Sequence variants of a minibinder against a GntR family transcriptional regulator

The target was a GntR family transcriptional regulator from Actinomycetes.

Target sequence: MRGPAPHPTASQTDVVIDGIKAMILSGELGPGSRLPVEKDLAARLGVSRGPLREGVRALVLLGVLGTRRGDGTYVTSLDPARLFEPVGFLADLPGRDDAVHLARVRRVLEVEGVGRAAVEIDDATLRELRTLLDSVDALLDEPDHDLTAVIDADLRFHAVVHRASGNPVLAGLLDSLAGSTARARLWRAIREDGAVRVAQAEHRAILAALEAHDADRARVHMAAHLMGVEEYAATLL

Starting binder sequence: PLPPQKIRQLRNYARVIPKYAIQIIAKIIRLRANLESGNDDDDVQFENRELTHEILADTAFLRMMIREYEEGMREYRARQ

Predicted starting complex, target first:
Amino acid sequence: MRGPAPHPTASQTDVVIDGIKAMILSGELGPGSRLPVEKDLAARLGVSRGPLREGVRALVLLGVLGTRRGDGTYVTSLDPARLFEPVGFLADLPGRDDAVHLARVRRVLEVEGVGRAAVEIDDATLRELRTLLDSVDALLDEPDHDLTAVIDADLRFHAVVHRASGNPVLAGLLDSLAGSTARARLWRAIREDGAVRVAQAEHRAILAALEAHDADRARVHMAAHLMGVEEYAATLL
Amino acid sequence: PLPPQKIRQLRNYARVIPKYAIQIIAKIIRLRANLESGNDDDDVQFENRELTHEILADTAFLRMMIREYEEGMREYRARQ
Repeated sequence: MRGPAPHPTASQTDVVIDGIKAMILSGELGPGSRLPVEKDLAARLGVSRGPLREGVRALVLLGVLGTRRGDGTYVTSLDPARLFEPVGFLADLPGRDDAVHLARVRRVLEVEGVGRAAVEIDDATLRELRTLLDSVDALLDEPDHDLTAVIDADLRFHAVVHRASGNPVLAGLLDSLAGSTARARLWRAIREDGAVRVAQAEHRAILAALEAHDADRARVHMAAHLMGVEEYAATLL
Repeated sequence: PLPPQKIRQLRNYARVIPKYAIQIIAKIIRLRANLESGNDDDDVQFENRELTHEILADTAFLRMMIREYEEGMREYRARQ
């Protein structure tokens, strides 16, 4: 018969999670590394196999670890976009006031990202942005233009800018919000005449600031662009 | 008669709704294929979580667009 449970703050599952994190932080394990076999890892961490499996499964769910059928457990690429997946889910929960707060946080991050991109952006990336905006102009020249294609290009424009910031954590967090952002922008495009043409002009102003490497103008233009989108998106609530 | 802006909105819904539905169906087909393959690589597992989230969110949005379209069409027909 077993005695009382161990002290709650010393759960073996928590020991596993913390132990594996420590191995990653120390550099013993890196992206693509395989974990030691289950028996050896359990012994090393001073835990039984049950809690080890629970801790490993938790880290797999979080995207820190991955499994291959019949081939063991490994550390993933640790891509920030995977680690921020739950934020994207929260942004899509219907009827929540938190969506307004997340939109404001997104604006802060996008404004910071575009300012850094203005400093860091290279000519190849500027050409990519210009090509994207030119493709939108071509779409908008059609009398019954494809709004879903326009919004897809809008989303790609912002994604390219955020990658150019040189901050993968910022880009990953913004990528996690991409779906909800696209839906809000499509909602506006369907309901507000001229909204996509206004957005295109705003994107052109942002691109001009990026071409000039003018971080202050890029921030101002991005903020104004996003505040306009946010005002209309609040009607979804 | 409906205002011109409302008629344009109805036209936009009529064009967007079927295309959006096809995109959701494509995601469902991709998710099912991944699950039937038995491939549990981390990239595939991540894709499956993303597809699941997107399908649910996109479906809720599609239902809202269809509701708006049907309400607008009822109003349009009533003003014939």

All structures were predicted, and the effect of each replacement was inferred from a computed score for the interface, not measured.

The first mutant, H53D/F61N, changed two residues in the binder's second helix. His53 had rested against target Gly88 and Phe89 and hydrogen-bonded to Asp92, while Phe61 had lain against target Arg183 and Trp187. The pair was far inferior by the score and was dropped. No reliable pose emerged. A carboxylate near target Asp92 and the loss of a hydrophobic ring could both have hurt, but their effects could not be separated.

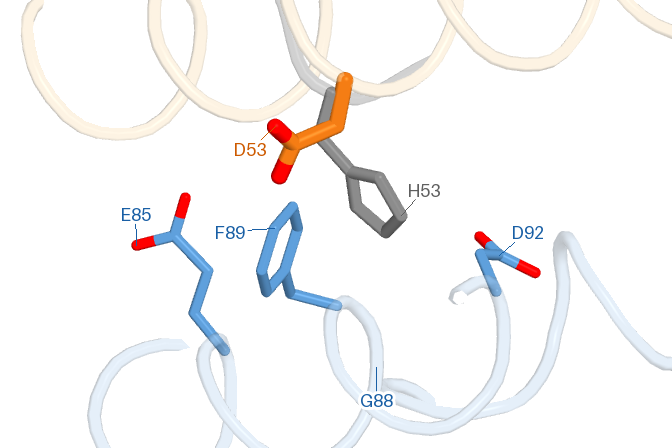
H53D laid onto the starting pose, with the old side chain gray, the new one orange, and target Glu85, Gly88, Phe89 and Asp92 blue. Each close-up shows one of several predicted models, with close polar atoms joined by dashes; the discussion ignores those that don't recur across predictions.

Q5M, in the first helix, replaced a glutamine that hydrogen-bonded to the backbone of target Arg191. Predicted binding was essentially unchanged, and Gln5 stayed. Methionine found no lasting partner, suggesting that this hydrogen bond was worth little.

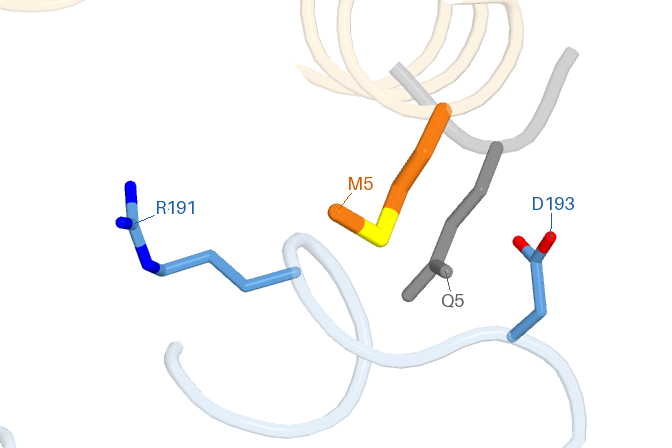
Q5M beside target Arg191 and Asp193.

One turn along, R8H replaced an arginine that formed a salt bridge with target Asp193. The mutant was level with the parent sequence by the score and was not kept. Histidine still touched Asp193, so the charge pairing itself appeared dispensable.

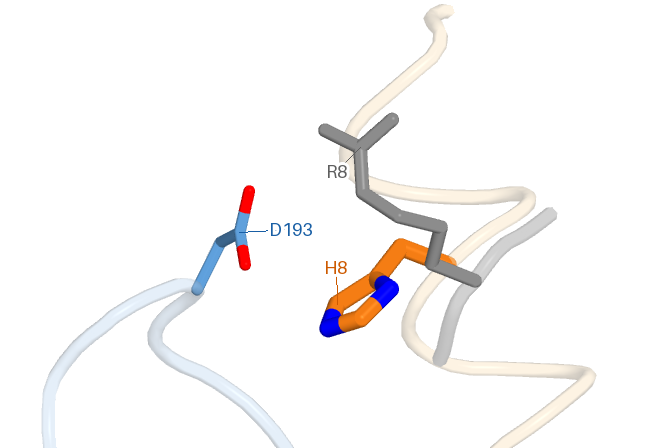
R8H beside target Asp193.

I22A shortened a first-helix residue that had no consistent contact with the target. It was predicted to strengthen binding and entered the parent sequence. Alanine made no such contact either, so the interface did not explain the gain; an effect on the binder's own helices was possible.

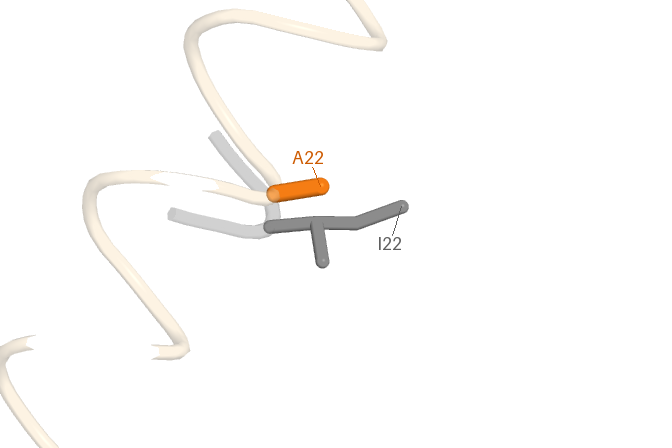
I22A, with no target residue near enough to show.

F61E put a carboxylate in place of the ring that, in this parent sequence, sat among target Arg183, Leu186, Trp187 and Leu236. Predicted binding weakened sharply, and Phe61 was retained. The mutant could not be placed with confidence. Despite the nearby arginine, this largely nonpolar patch probably offered too little to repay stripping water from a charge.

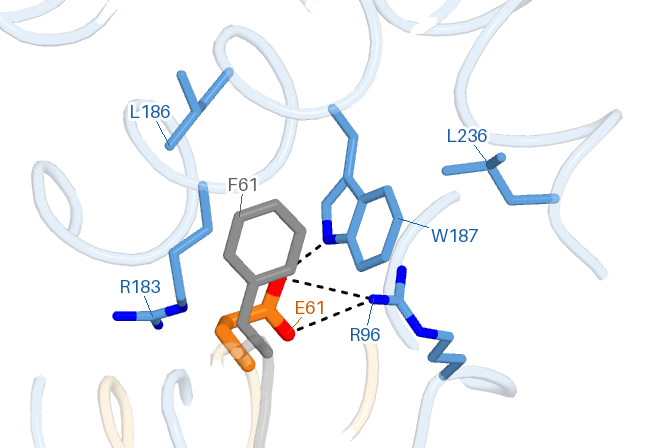
F61E with target Arg96, Arg183, Leu186, Trp187 and Leu236.

D42W/F61Q changed the same phenylalanine along with Asp42, early in the second helix, which had touched target Tyr74 and formed a salt bridge with Arg82. By the score the mutant was greatly inferior, and it was set aside. Trp42 kept a backbone hydrogen bond to target Tyr74 and also lay against Gly66, Thr76 and Arg82, while binder Asp40 lost its salt bridge to target Arg69. Gln61 hydrogen-bonded to the backbone of target Arg183 but left the three hydrophobic residues. That loss was a plausible cause, although the tryptophan may have contributed.

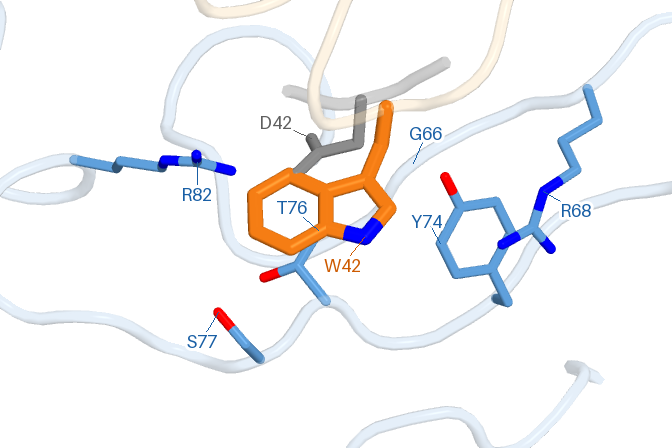
D42W with target Gly66, Arg68, Tyr74, Thr76, Ser77 and Arg82.

F61H exchanged the phenyl ring on the target's Arg183 and Trp187 patch for an imidazole. It was predicted to weaken binding severely, leaving the parent sequence as it was. Histidine still reached target Arg183, Leu186 and Trp187, though not Leu236. Occupying the site was apparently insufficient when the ring was smaller and more polar.

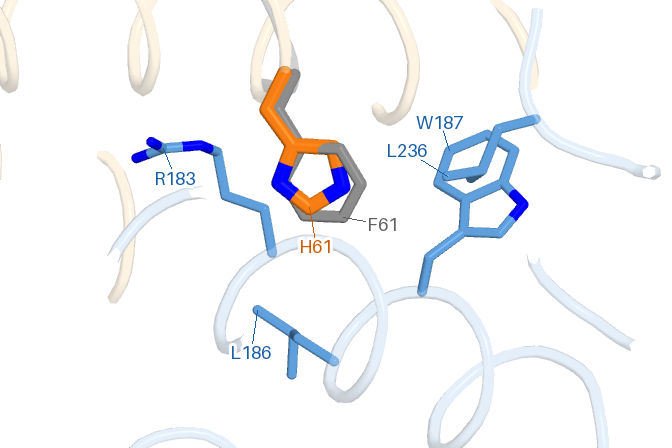
F61H among target Arg183, Leu186, Trp187 and Leu236.

D42S/M65L altered both ends of the second helix. Asp42 had engaged target Tyr74 and Arg82, whereas Met65 had only grazed target Ile190. This mutant proved superior by the score, and both replacements were carried forward. Ser42 sat against target Gly66 and hydrogen-bonded to the Thr67 backbone through both its own backbone and its hydroxyl. Leu65 settled against target Trp187 and Ile190. A small polar residue may have suited the target strand, and leucine the nonpolar surface, but neither was tested alone.

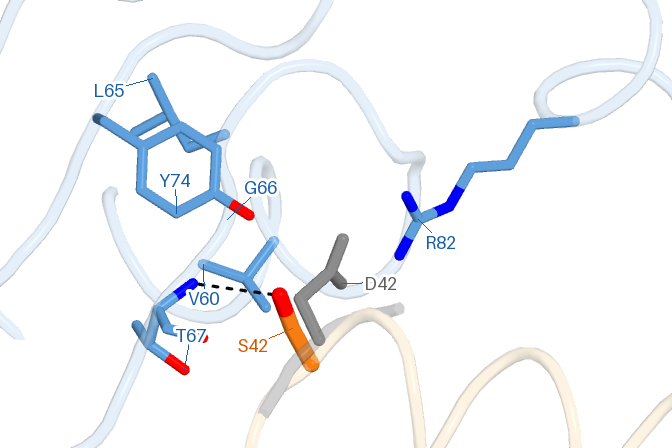
D42S, with the earlier binder laid onto the mutant's pose, near target Gly66, Thr67, Tyr74 and Arg82.

I25R introduced a charge in the first helix, where isoleucine had made no stable contact with the target. Predicted binding strengthened, and the mutant became the parent sequence. Arg25 had no regular target partner either. Elsewhere, binder Glu68 traded its salt bridge with target Arg191 for a hydrogen bond to Trp187, and binder Met64 and Leu65 drew away from target Leu236 and Trp187, respectively. These shifts gave no clear account of the gain.

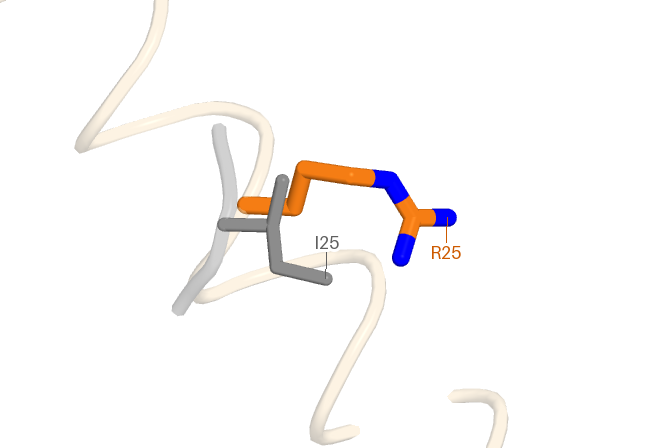
I25R, with no target residue within drawing distance.

N12H/K19Y changed two first-helix residues. Asn12 had touched target Leu147 and Ile190 and hydrogen-bonded to the latter's backbone, and Lys19 had paired with target Asp146. The combination was inferior by the score and went no further. His12 kept the packing without the hydrogen bond, Tyr19 lay against target Thr148 with no salt bridge, and binder Gln23 lost its hydrogen bond to target Asp152. Any of these polar losses could have mattered.

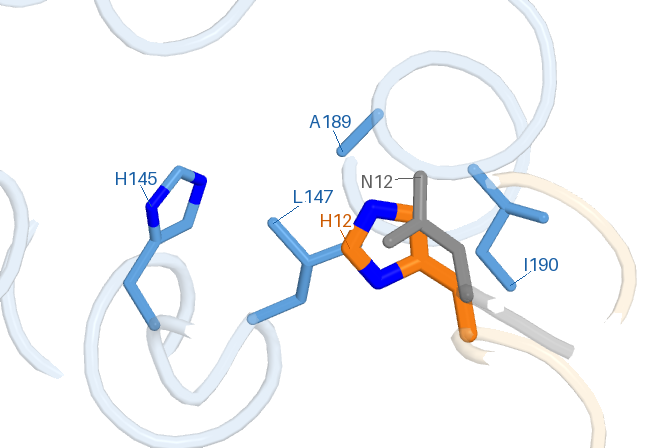
N12H with target His145, Leu147, Ala189 and Ile190.

R49M replaced a second-helix arginine that leaned on target Leu61 and hydrogen-bonded to its backbone. The score hardly moved, and Arg49 remained. Methionine only brushed Leu61, so the arginine's contacts probably contributed little.

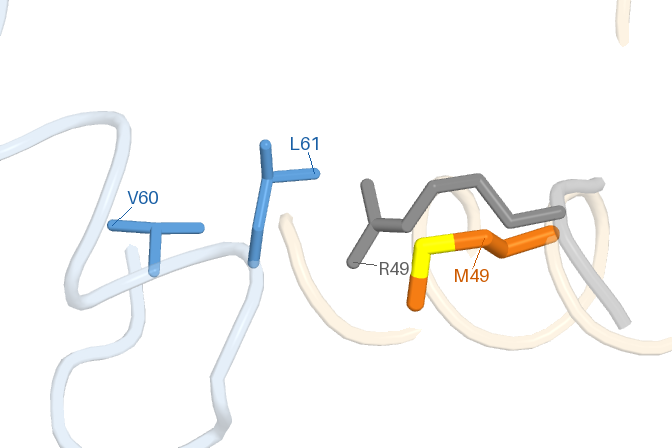
R49M beside target Val60 and Leu61.

F61W enlarged the binder ring that now rested on target Arg183 and Trp187. The replacement was predicted to weaken binding and was not adopted. Tryptophan kept both contacts and added target Leu186, while binder Arg49 lost its hydrogen bond to the target backbone. The penalty was milder than with histidine or glutamate, consistent with a site that preferred a hydrophobic ring but accommodated phenylalanine's shape better.

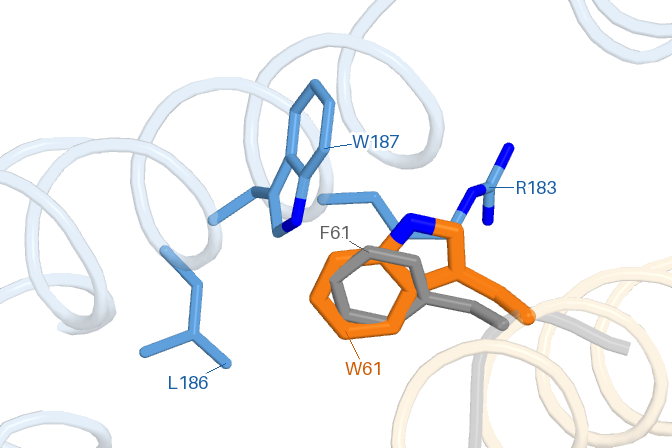
F61W against target Arg183, Leu186 and Trp187.

V16W/S42Y placed an aromatic residue in each helix. Val16 had nestled among target Leu147, Leu186 and Ile190, and Ser42 had bonded to the target Thr67 backbone. The score ranked this mutant far inferior, and the parent sequence stood. Trp16 lay against target His145, Asp146 and Leu147, and binder Lys19 lost its salt bridge to Asp146. Tyr42 kept the backbone hydrogen bond to target Thr67 but not the side-chain one. Tryptophan may have been too large for the valine's niche, though either replacement could have been responsible.

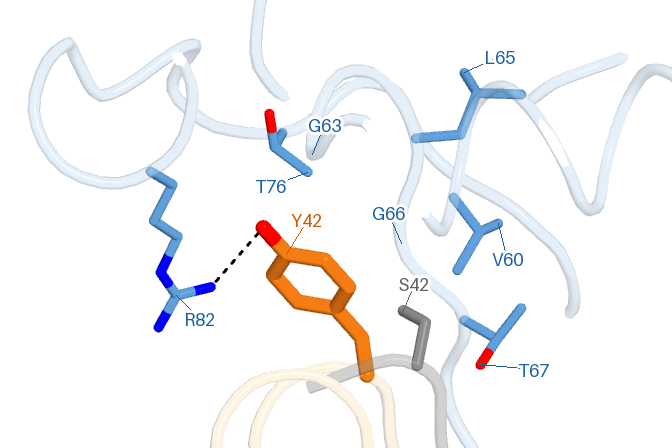
S42Y with target Gly63, Gly66, Thr67, Thr76 and Arg82.

N39W/D43Y replaced a loop asparagine with no persistent target contact and a second-helix aspartate paired with target Arg82. Binding was predicted to weaken, so neither was kept. Trp39 merely skimmed target Arg69, as Tyr43 did Arg82, and binder Asp41 lost its hydrogen bond to the Arg69 backbone. The rings seemed to offer little in return for the lost polar interactions.

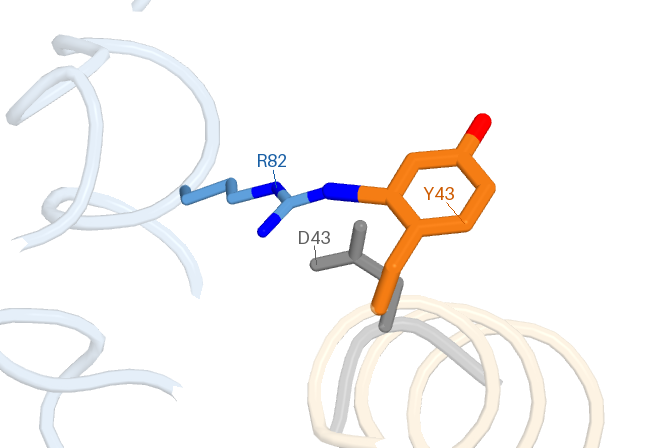
D43Y beside target Arg82.

Y13L replaced a first-helix tyrosine that touched target Ile190 and hydrogen-bonded to Arg191. The mutant was comparable by the score, and Tyr13 stayed. Leucine preserved the Ile190 contact, suggesting that the hydroxyl's bond was not essential.

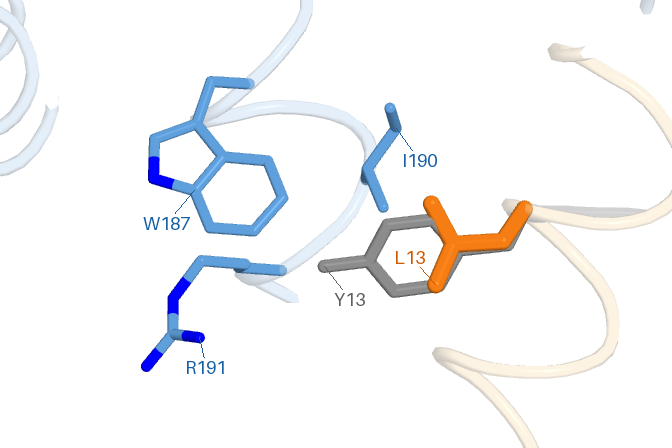
Y13L with target Trp187, Ile190 and Arg191.

The best design carried I22A/I25R/D42S/M65L. It was far superior to the start by the score, and its interface was predicted with confidence.

Final binder sequence: PLPPQKIRQLRNYARVIPKYAAQIRAKIIRLRANLESGNDDSDVQFENRELTHEILADTAFLRMLIREYEEGMREYRARQ

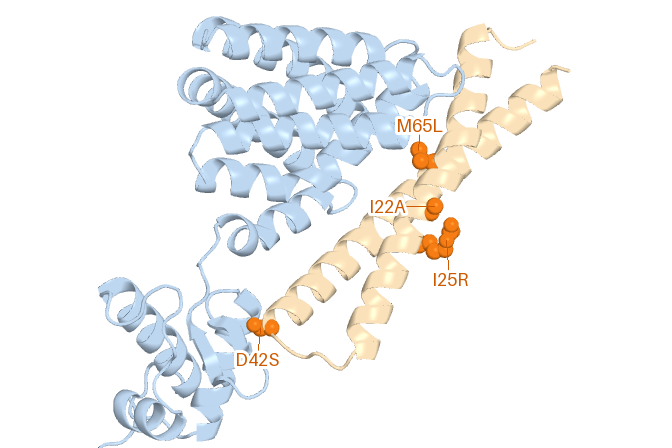
The final complex, with the target pale blue, the binder pale orange, and side chains that differ from the start as orange spheres.

The predictions most clearly favored phenylalanine at binder position 61, against target Arg183 and Trp187. Every mutant with a polar or charged residue there fared far worse, and even tryptophan was inferior. They also favored, as a pair, a small hydrogen-bonding serine at 42 against the target strand at Gly66 and Thr67, and leucine at 65 against target Ile190. Away from the interface, Ala22 and Arg25 were each preferred to isoleucine, for reasons the contacts did not reveal.

On the less direct evidence of double mutants, the predictions favored keeping a compact hydrophobic Val16 and the binder's polar contacts: Asn12 to the target Ile190 backbone, Lys19 to Asp146, Asp43 to Arg82, and His53 to Asp92. Binder positions 5, 8, 13 and 49 each tolerated the one alternative tried. The changes to avoid, by the score, were polarity at position 61 and combinations that put bulky aromatics in place of small residues or salt bridges.